# Fitting a helical minibinder to a YbhB/YbcL family protein

This site on the YbhB/YbcL family Raf kinase inhibitor-like protein poses a mixed chemical problem. A helix with exposed hydrophobic side chains lies beside an N-terminal loop carrying an arginine, so a binder must cover a greasy surface while accommodating a positive charge. Every statement about binding here is a prediction drawn from a modeled interface, with neither structures nor outcomes measured.

Target sequence: MPNDPLHRLPDAAPFHLTSPDFADGAALPQSARGGGQGGEDRSPTLTWTGAPAATRSYVLTAYDPDAPTGSGFWHWAVRGIPASTTALPAGAGDPESGLLPEGAVTLHNDARATGFFGATPPAGHGTHRYFFTVTALDVESLDIPEGATPAMLGFLMLPHVIGRAQLMGTAINVAD

Starting binder, 74 residues: SDRERRKAYLFDRMFDLWQARWQAEEERKLRKKLYEETGDEEILAQIERYEEELDRMFRRFQALLEEYKALLRQ

This is the structural model for those sequences.
């Protein structure tokens, strides 16, 4: 079985997540790579459409299931995105940018910082997949413990999920 | 209340399954890597048993979640 982060998740109504910066299944833009790999740790432009009418908020995550940690690597997790928001500009994952909508709260990523952590696959590990997922919830806010991890957010939101949209980008660090 | 006690029970059962799922996934991933390196049919059989266990846990989790959601709507 491939390590598919949507495998064995409860069903939710699908909707569409796209980016002008990369096509689904294509390489991430260089700017979304980590600084040590020539990037800027810059989150891509994200646009979504077709979420269920009952949507009261969104959760956005970026997850690498291929990271050599046994449990993947969470690059970004944002909760409390208002139902009126259907796009994030490039760079919204920079905590100093002010580009996230009012009410949105960023959790610590697996690098233990708030914001988007750029794709930094180890050399020689082959292609890593980076799943951007927008999850539509039927509640405006979740009661989340302070310091909750992105994985815990994923569990806690499940009773409230009514829609899900996913966009996957890749990155590889070729050893010479 | 009975409703609140039932919700707490369901939440705890879902959490236990969610935790157990991560452990089983980790064991399956490690064995998949070892099978790719060795071709050992015993390892392949172990992978298949974990896949079956994960499927059973997922079906149980879905049933609990549906009941929990129904209580939330009441």
């Amino acid at each position: 079985m491939p390590n598919d982060p949507l495998h064995r998740l409860p069903d939710a109504a699908p909707f569409h997540l796209t980016s002008p910066d990369f096509a689904d299944g294509a390489a991430l833009p260089q700017s979304a790579r980590g600084g040590g790999q020539g990037g800027e740790d810059r989150s891509p432009t994200l646009t979504w459409t077709g979420a269920p009418a009952a949507t009261r908020s969104y959760v956005l995550t970026a997850y690498d299931p291929d990271a050599p940690t046994g449990s993947g690597f969470w690059h970004w997790a944002v909760r409390g995105i208002p139902a009126s928001t259907t796009a994030l500009p490039a760079g919204a994952g920079d905590p100093e940018s002010g580009l996230l909508p009012e009410g949105a709260v960023t959790l610590h990523n697996d690098a233990r910082a708030t914001g988007f952590f750029g794709a930094t696959p180890p050399a020689g590990h082959g292609t890593h997949r980076y799943f951007f997922t927008v999850t539509a919830l039927d509640v405006e806010s979740l009661d989340i413990p302070e310091g909750a991890t992105p994985a815990m957010l994923g569990f806690l939101m499940l009773p409230h999920v009514i829609g899900r949209a996913q966009l996957m980008g890749t990155a590889i660090n070729v050893a010479d | 209340s009975d409703r609140e006690r039932r919700k707490a029970y369901l939440f705890d059962r879902m959490f236990d399954l969610w935790q157990a799922r991560w452990q089983a996934e980790e064991e399956r991933k490690l064995r998949k890597k070892l099978y790719e390196e060795t071709g050992d049919e015993e390892i392949l059989a172990q992978i298949e048993r974990y896949e079956e266990e994960l499927d059973r846990m997922f079906r149980r989790f879905q049933a609990l979640l549906e009941e929990y959601k129904a209580l939330l709507r009441q």

The binder's first helix sets F11, M14, F15 and W18 around target F155. Its second helix surrounds target R8 with E51, L54, D55 and F58, then continues toward target L158 and P159. Each design is compared with the template, the best sequence so far, and its swaps carry forward only if it scores above that template.

## The rim and the arginine loop

The first design, E26H/K33F, scores about level with the template. On the binder's first helix, histidine rests against target G70 as the glutamate does, while neither side chain at position 33 keeps a lasting contact.

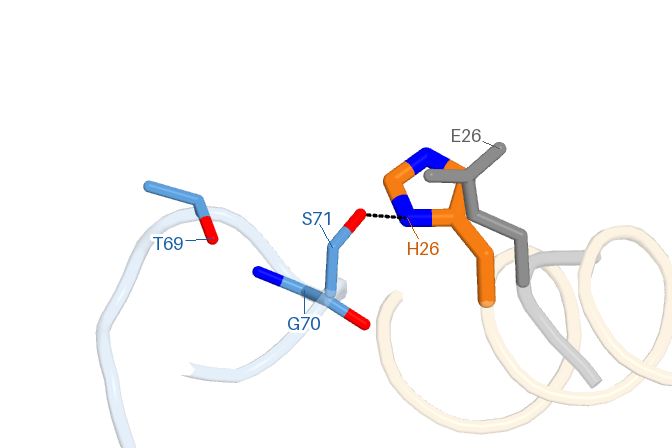
E26H is shown beside target T69, G70 and S71, with the old side chain gray, the new one orange and target residues blue. The close-ups each come from a single predicted structure, whose polar contacts are dashed; the description keeps to bonds found in a majority of the models.

F11V/D55M is predicted to weaken binding greatly. In the template, F11 lies against target F155 and L156, and D55 forms a salt bridge with target R8. The variant cannot be placed reliably. Valine's shorter reach and methionine's lack of charge are both plausible causes.

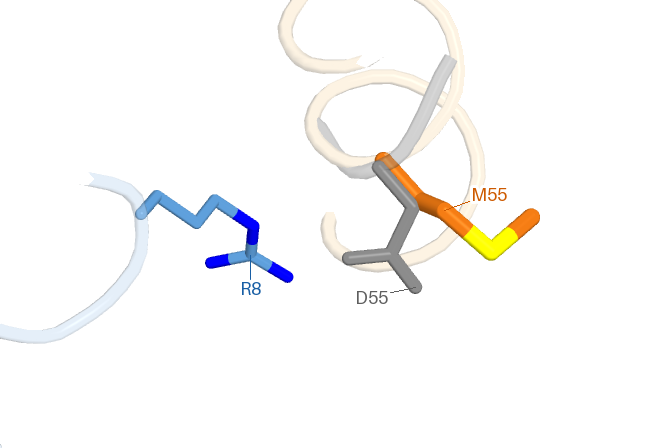
D55M is shown near target R8, with the variant laid onto the template's pose.

With K7M/E26H, predicted affinity is lower. Binder position 7 has no stable contact before or after, position 26 stays against target G70, and binder K29 gains a hydrogen bond to the backbone of target A67. These contacts do not explain the decline.

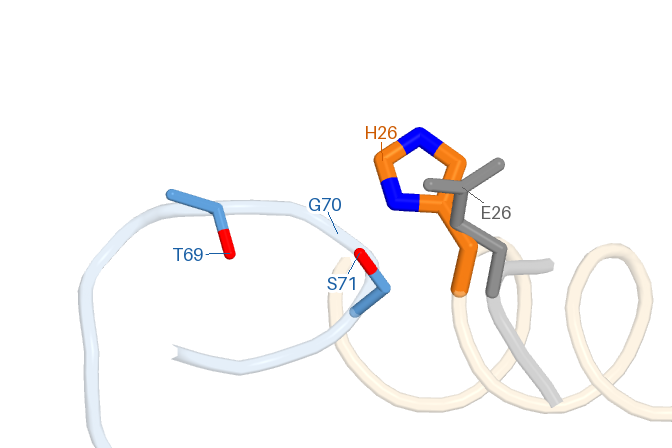
E26H is shown with target T69, G70 and S71.

W22Q/E26H is predicted to strengthen binding and becomes the template. W22 only grazes target Y63, and glutamine gives up that contact. H26 now just brushes target G70, while binder K29 gains a hydrogen bond to the backbone of target T69. Removing a bulky, little-used ring may let the first helix settle against this loop, although W22Q is never tested alone.

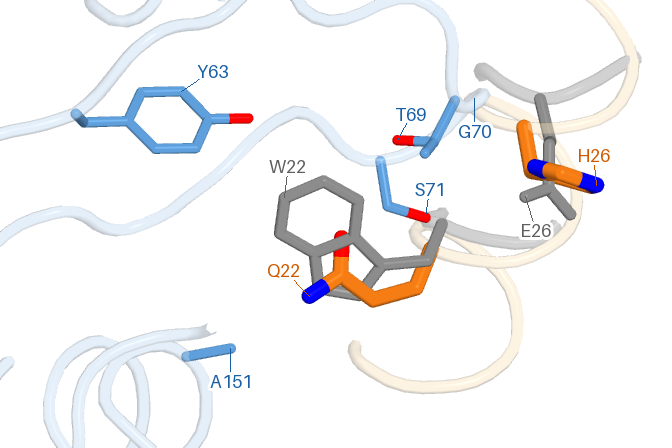
W22Q and E26H are shown among target Y63, T69, G70, S71 and A151.

## Along the flanks of both helices

Q23A/F61M is predicted to be harmless, leaving the template as it is. Binder position 23 holds no contact either way. On the second helix, F61 meets target F155 and L158, whereas methionine makes no persistent contact, which suggests that this ring is dispensable when its neighbors are intact.

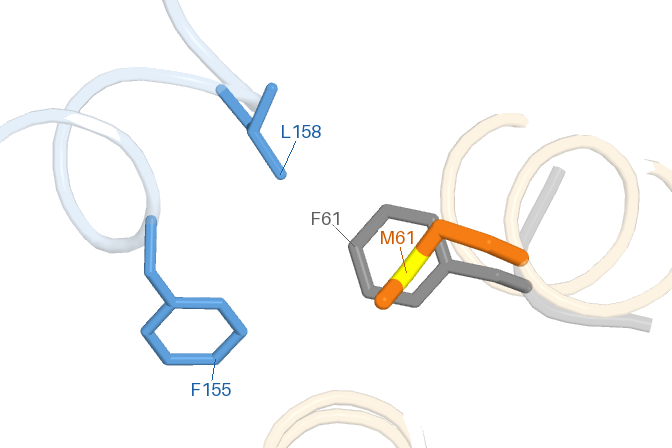
F61M is shown beside target F155 and L158.

R21Q/K69Q leaves predicted affinity about the same. Binder R21 and K29 lose their hydrogen bonds to the backbones of target R8 and T69, respectively. Q69 keeps the lysine's contact with target P159 and adds a hydrogen bond to its backbone, so gains and losses may offset each other.

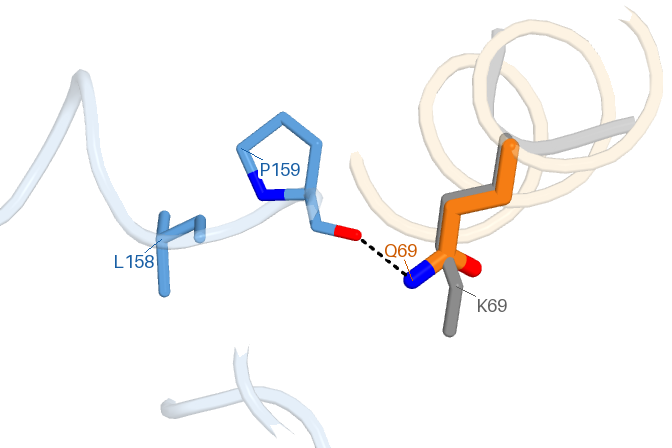
K69Q is shown next to target L158 and P159.

L17I/K33F also scores alongside the template. Neither leucine nor isoleucine at binder position 17 engages the target, and phenylalanine drops the faint contact between K33 and target P68. A hydrophobic side chain presumably offers little without a surface to cover.

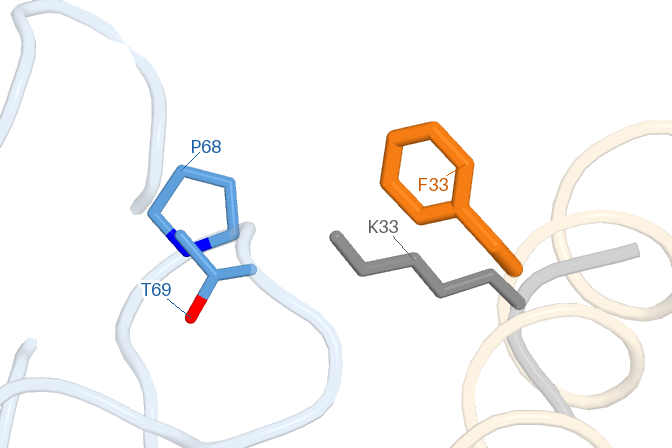
K33F is shown near target P68 and T69.

## Around target R8 and the hydrophobic helix

R28H/F58R scores far below the template, and no dependable bound arrangement emerges. Binder R28 sits near the like charge of target R8, so replacing it might seem useful. However, F58 covers target R8, L9 and P10, and an arginine there probably sacrifices aromatic packing while bringing a fresh positive charge toward R8.

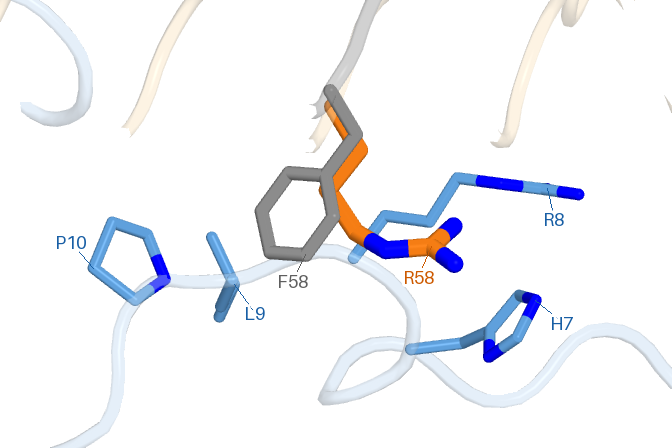
F58R is overlaid on the template's pose beside target H7, R8, L9 and P10.

F61L/L65W is predicted to be very harmful. The template's F61 contacts target F155 and L158, and its L65 fits against target P10 and P159; the variant's placement is uncertain. Since methionine is tolerated at position 61, crowding by tryptophan at 65 is the likelier cause, though the branched leucine could contribute.

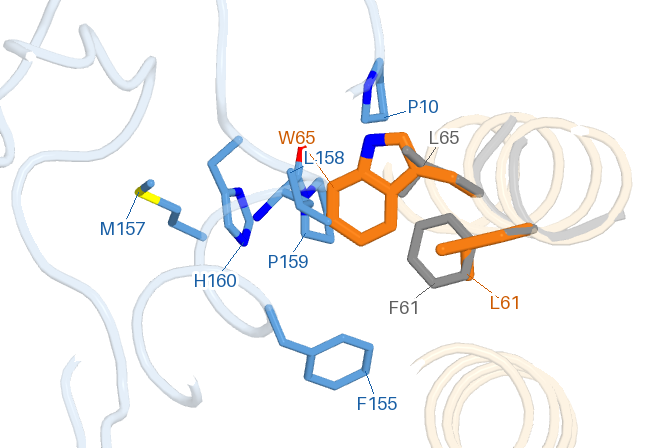
F61L and L65W are overlaid on the template's pose near target P10, F155, L158 and P159.

For F15I/E51K, predicted affinity is much lower, with no trustworthy model of the complex. F15 normally covers target M152 and F155, while E51 holds target R8 through a salt bridge and a backbone hydrogen bond. Lysine would turn that charge attraction into repulsion, and isoleucine may cover less of the target helix.

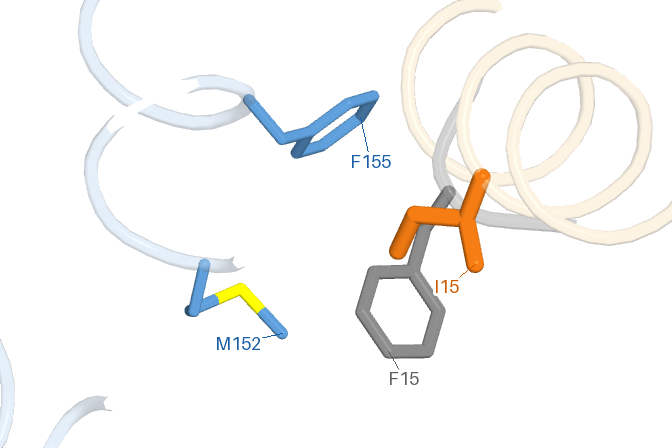
F15I is shown with target M152 and F155.

E25D/K32R is predicted to make little difference to binding. The shorter aspartate loses the salt bridge to target R8, arginine loses the hydrogen bond to the backbone of target M1, and binder K29 releases target T69. These polar links from the first helix therefore appear optional.

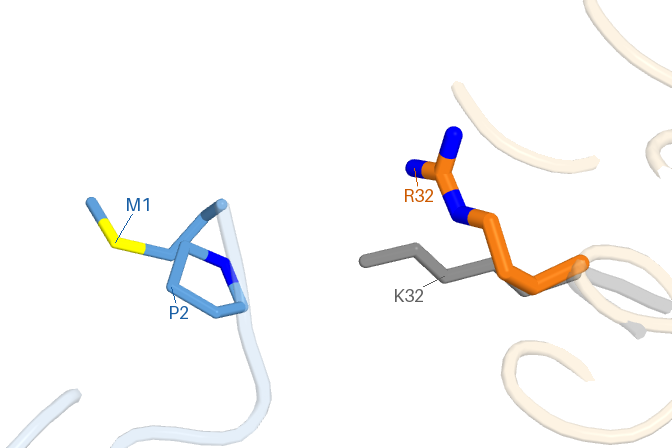
K32R is shown beside target M1 and P2.

M14E/L54W is predicted to weaken binding sharply, and the binder finds no convincing position. In the template, M14 touches target F155 and L54 lies along target R8. Burying a carboxylate against a phenyl ring is generally costly, and tryptophan may be too large for the space beside the arginine. Either could account for the loss.

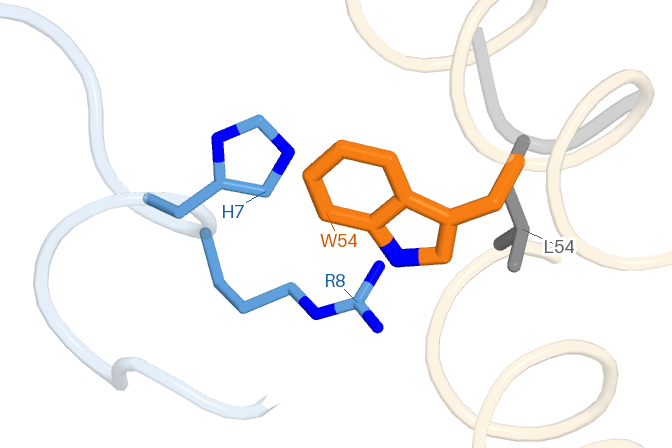
L54W is shown near target H7 and R8.

L54F/L65I scores far below the template. The binder shifts: position 54 moves from target R8 to L6, and position 65 keeps target P10 but trades P159 for L158. Binder E25 loses its salt bridge and E51 its backbone hydrogen bond to target R8, and K29 lets go of target T69. Both swaps preserve hydrophobicity, so side-chain shape seems to matter at one or both positions.

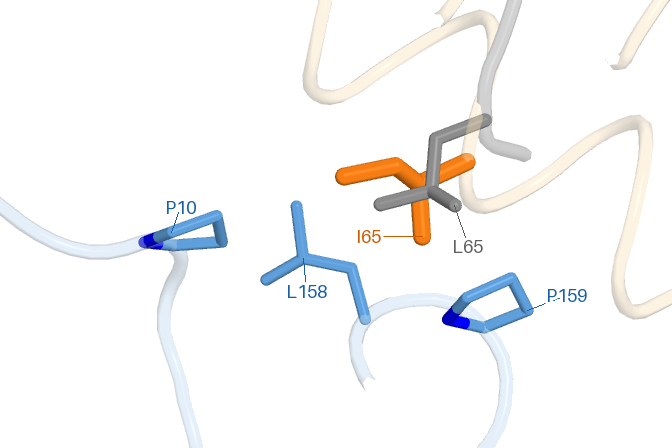
L65I is shown among target P10, L158 and P159.

F15R/E25D lowers predicted affinity. Arginine still reaches target F155 but leaves M152. Binder D25 no longer pairs with target R8, E51 loses its salt bridge and hydrogen bond there, and K29 loses target T69, although W18 gains contact with target L158. Because E25D is tolerated alongside K32R, suspicion falls mainly on placing a charge at position 15.

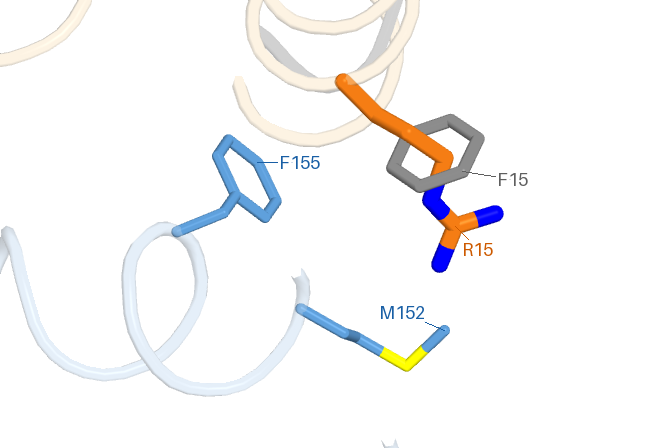
F15R is shown against target M152 and F155.

F61W/Y68I is predicted to be strongly harmful. F61 meets target F155 and L158 in the template and Y68 leans on target P159, but the variant cannot be positioned with confidence. Tryptophan may overfill a space that accepts phenylalanine or methionine, while isoleucine removes an aromatic face well suited to proline.

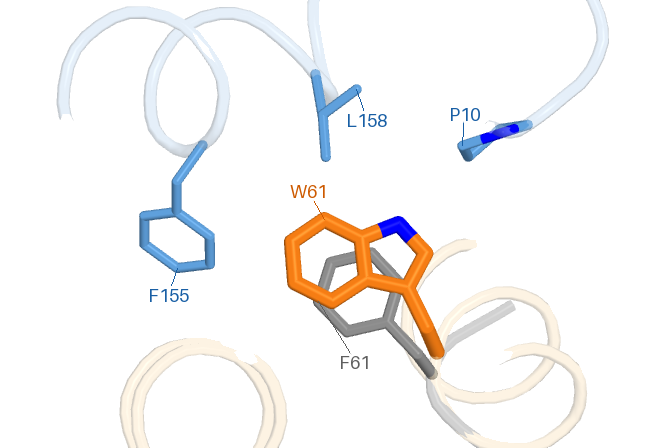
F61W is overlaid on the template's pose near target P10, F155 and L158.

## The target's N-terminal backbone

With R21Q/K32Q, predicted affinity is higher, and this design becomes the template. The glutamines give up hydrogen bonds to the backbones of target R8 and M1, and the links from binder E25 to target R8 and K29 to target T69 also disappear. Such losses do not explain a gain. Reduced positive charge near the arginine loop may help, which would fit the neutral result of the design with K32R. Still, R21Q brings no gain when paired with K69Q, and neither swap is tested alone.

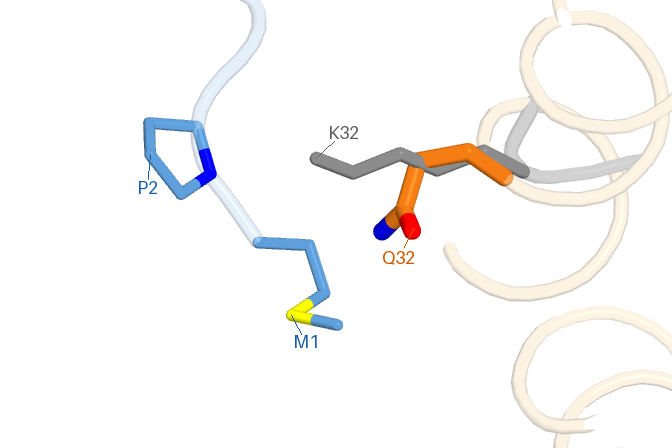
K32Q is shown beside target M1 and P2.

## The whole interface

The best design carries R21Q/W22Q/E26H/K32Q, scores above the starting binder and has a confidently modeled interface.

Final binder: SDRERRKAYLFDRMFDLWQAQQQAEHERKLRQKLYEETGDEEILAQIERYEEELDRMFRRFQALLEEYKALLRQ

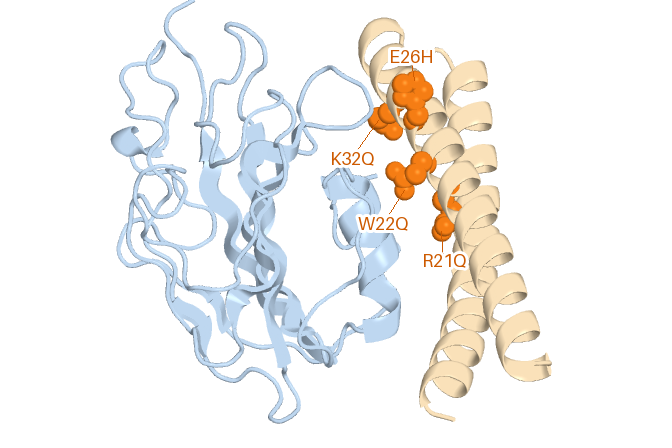
The final complex is shown with the target pale blue, the binder pale orange and the side chains that differ from the start as orange spheres.

The predictions favor a hydrophobic, largely aromatic face over the target helix, with binder F11, M14, F15 and W18 gathered around target F155. At target R8, they favor acidic side chains at binder positions 51 and 55, supported by leucine at 54 and phenylalanine at 58. Binder L65 and Y68 cover the surface around target P159, and position 61 accepts phenylalanine or methionine. Because the swaps come in pairs, these individual roles remain inferences.

The changes to avoid are new charges on the hydrophobic face, positive side chains beside target R8, and altered bulk or branching at closely fitted positions. The predictions leave the most freedom along the first helix's rim, where they favor modest, neutral polar side chains even at the cost of some hydrogen bonds.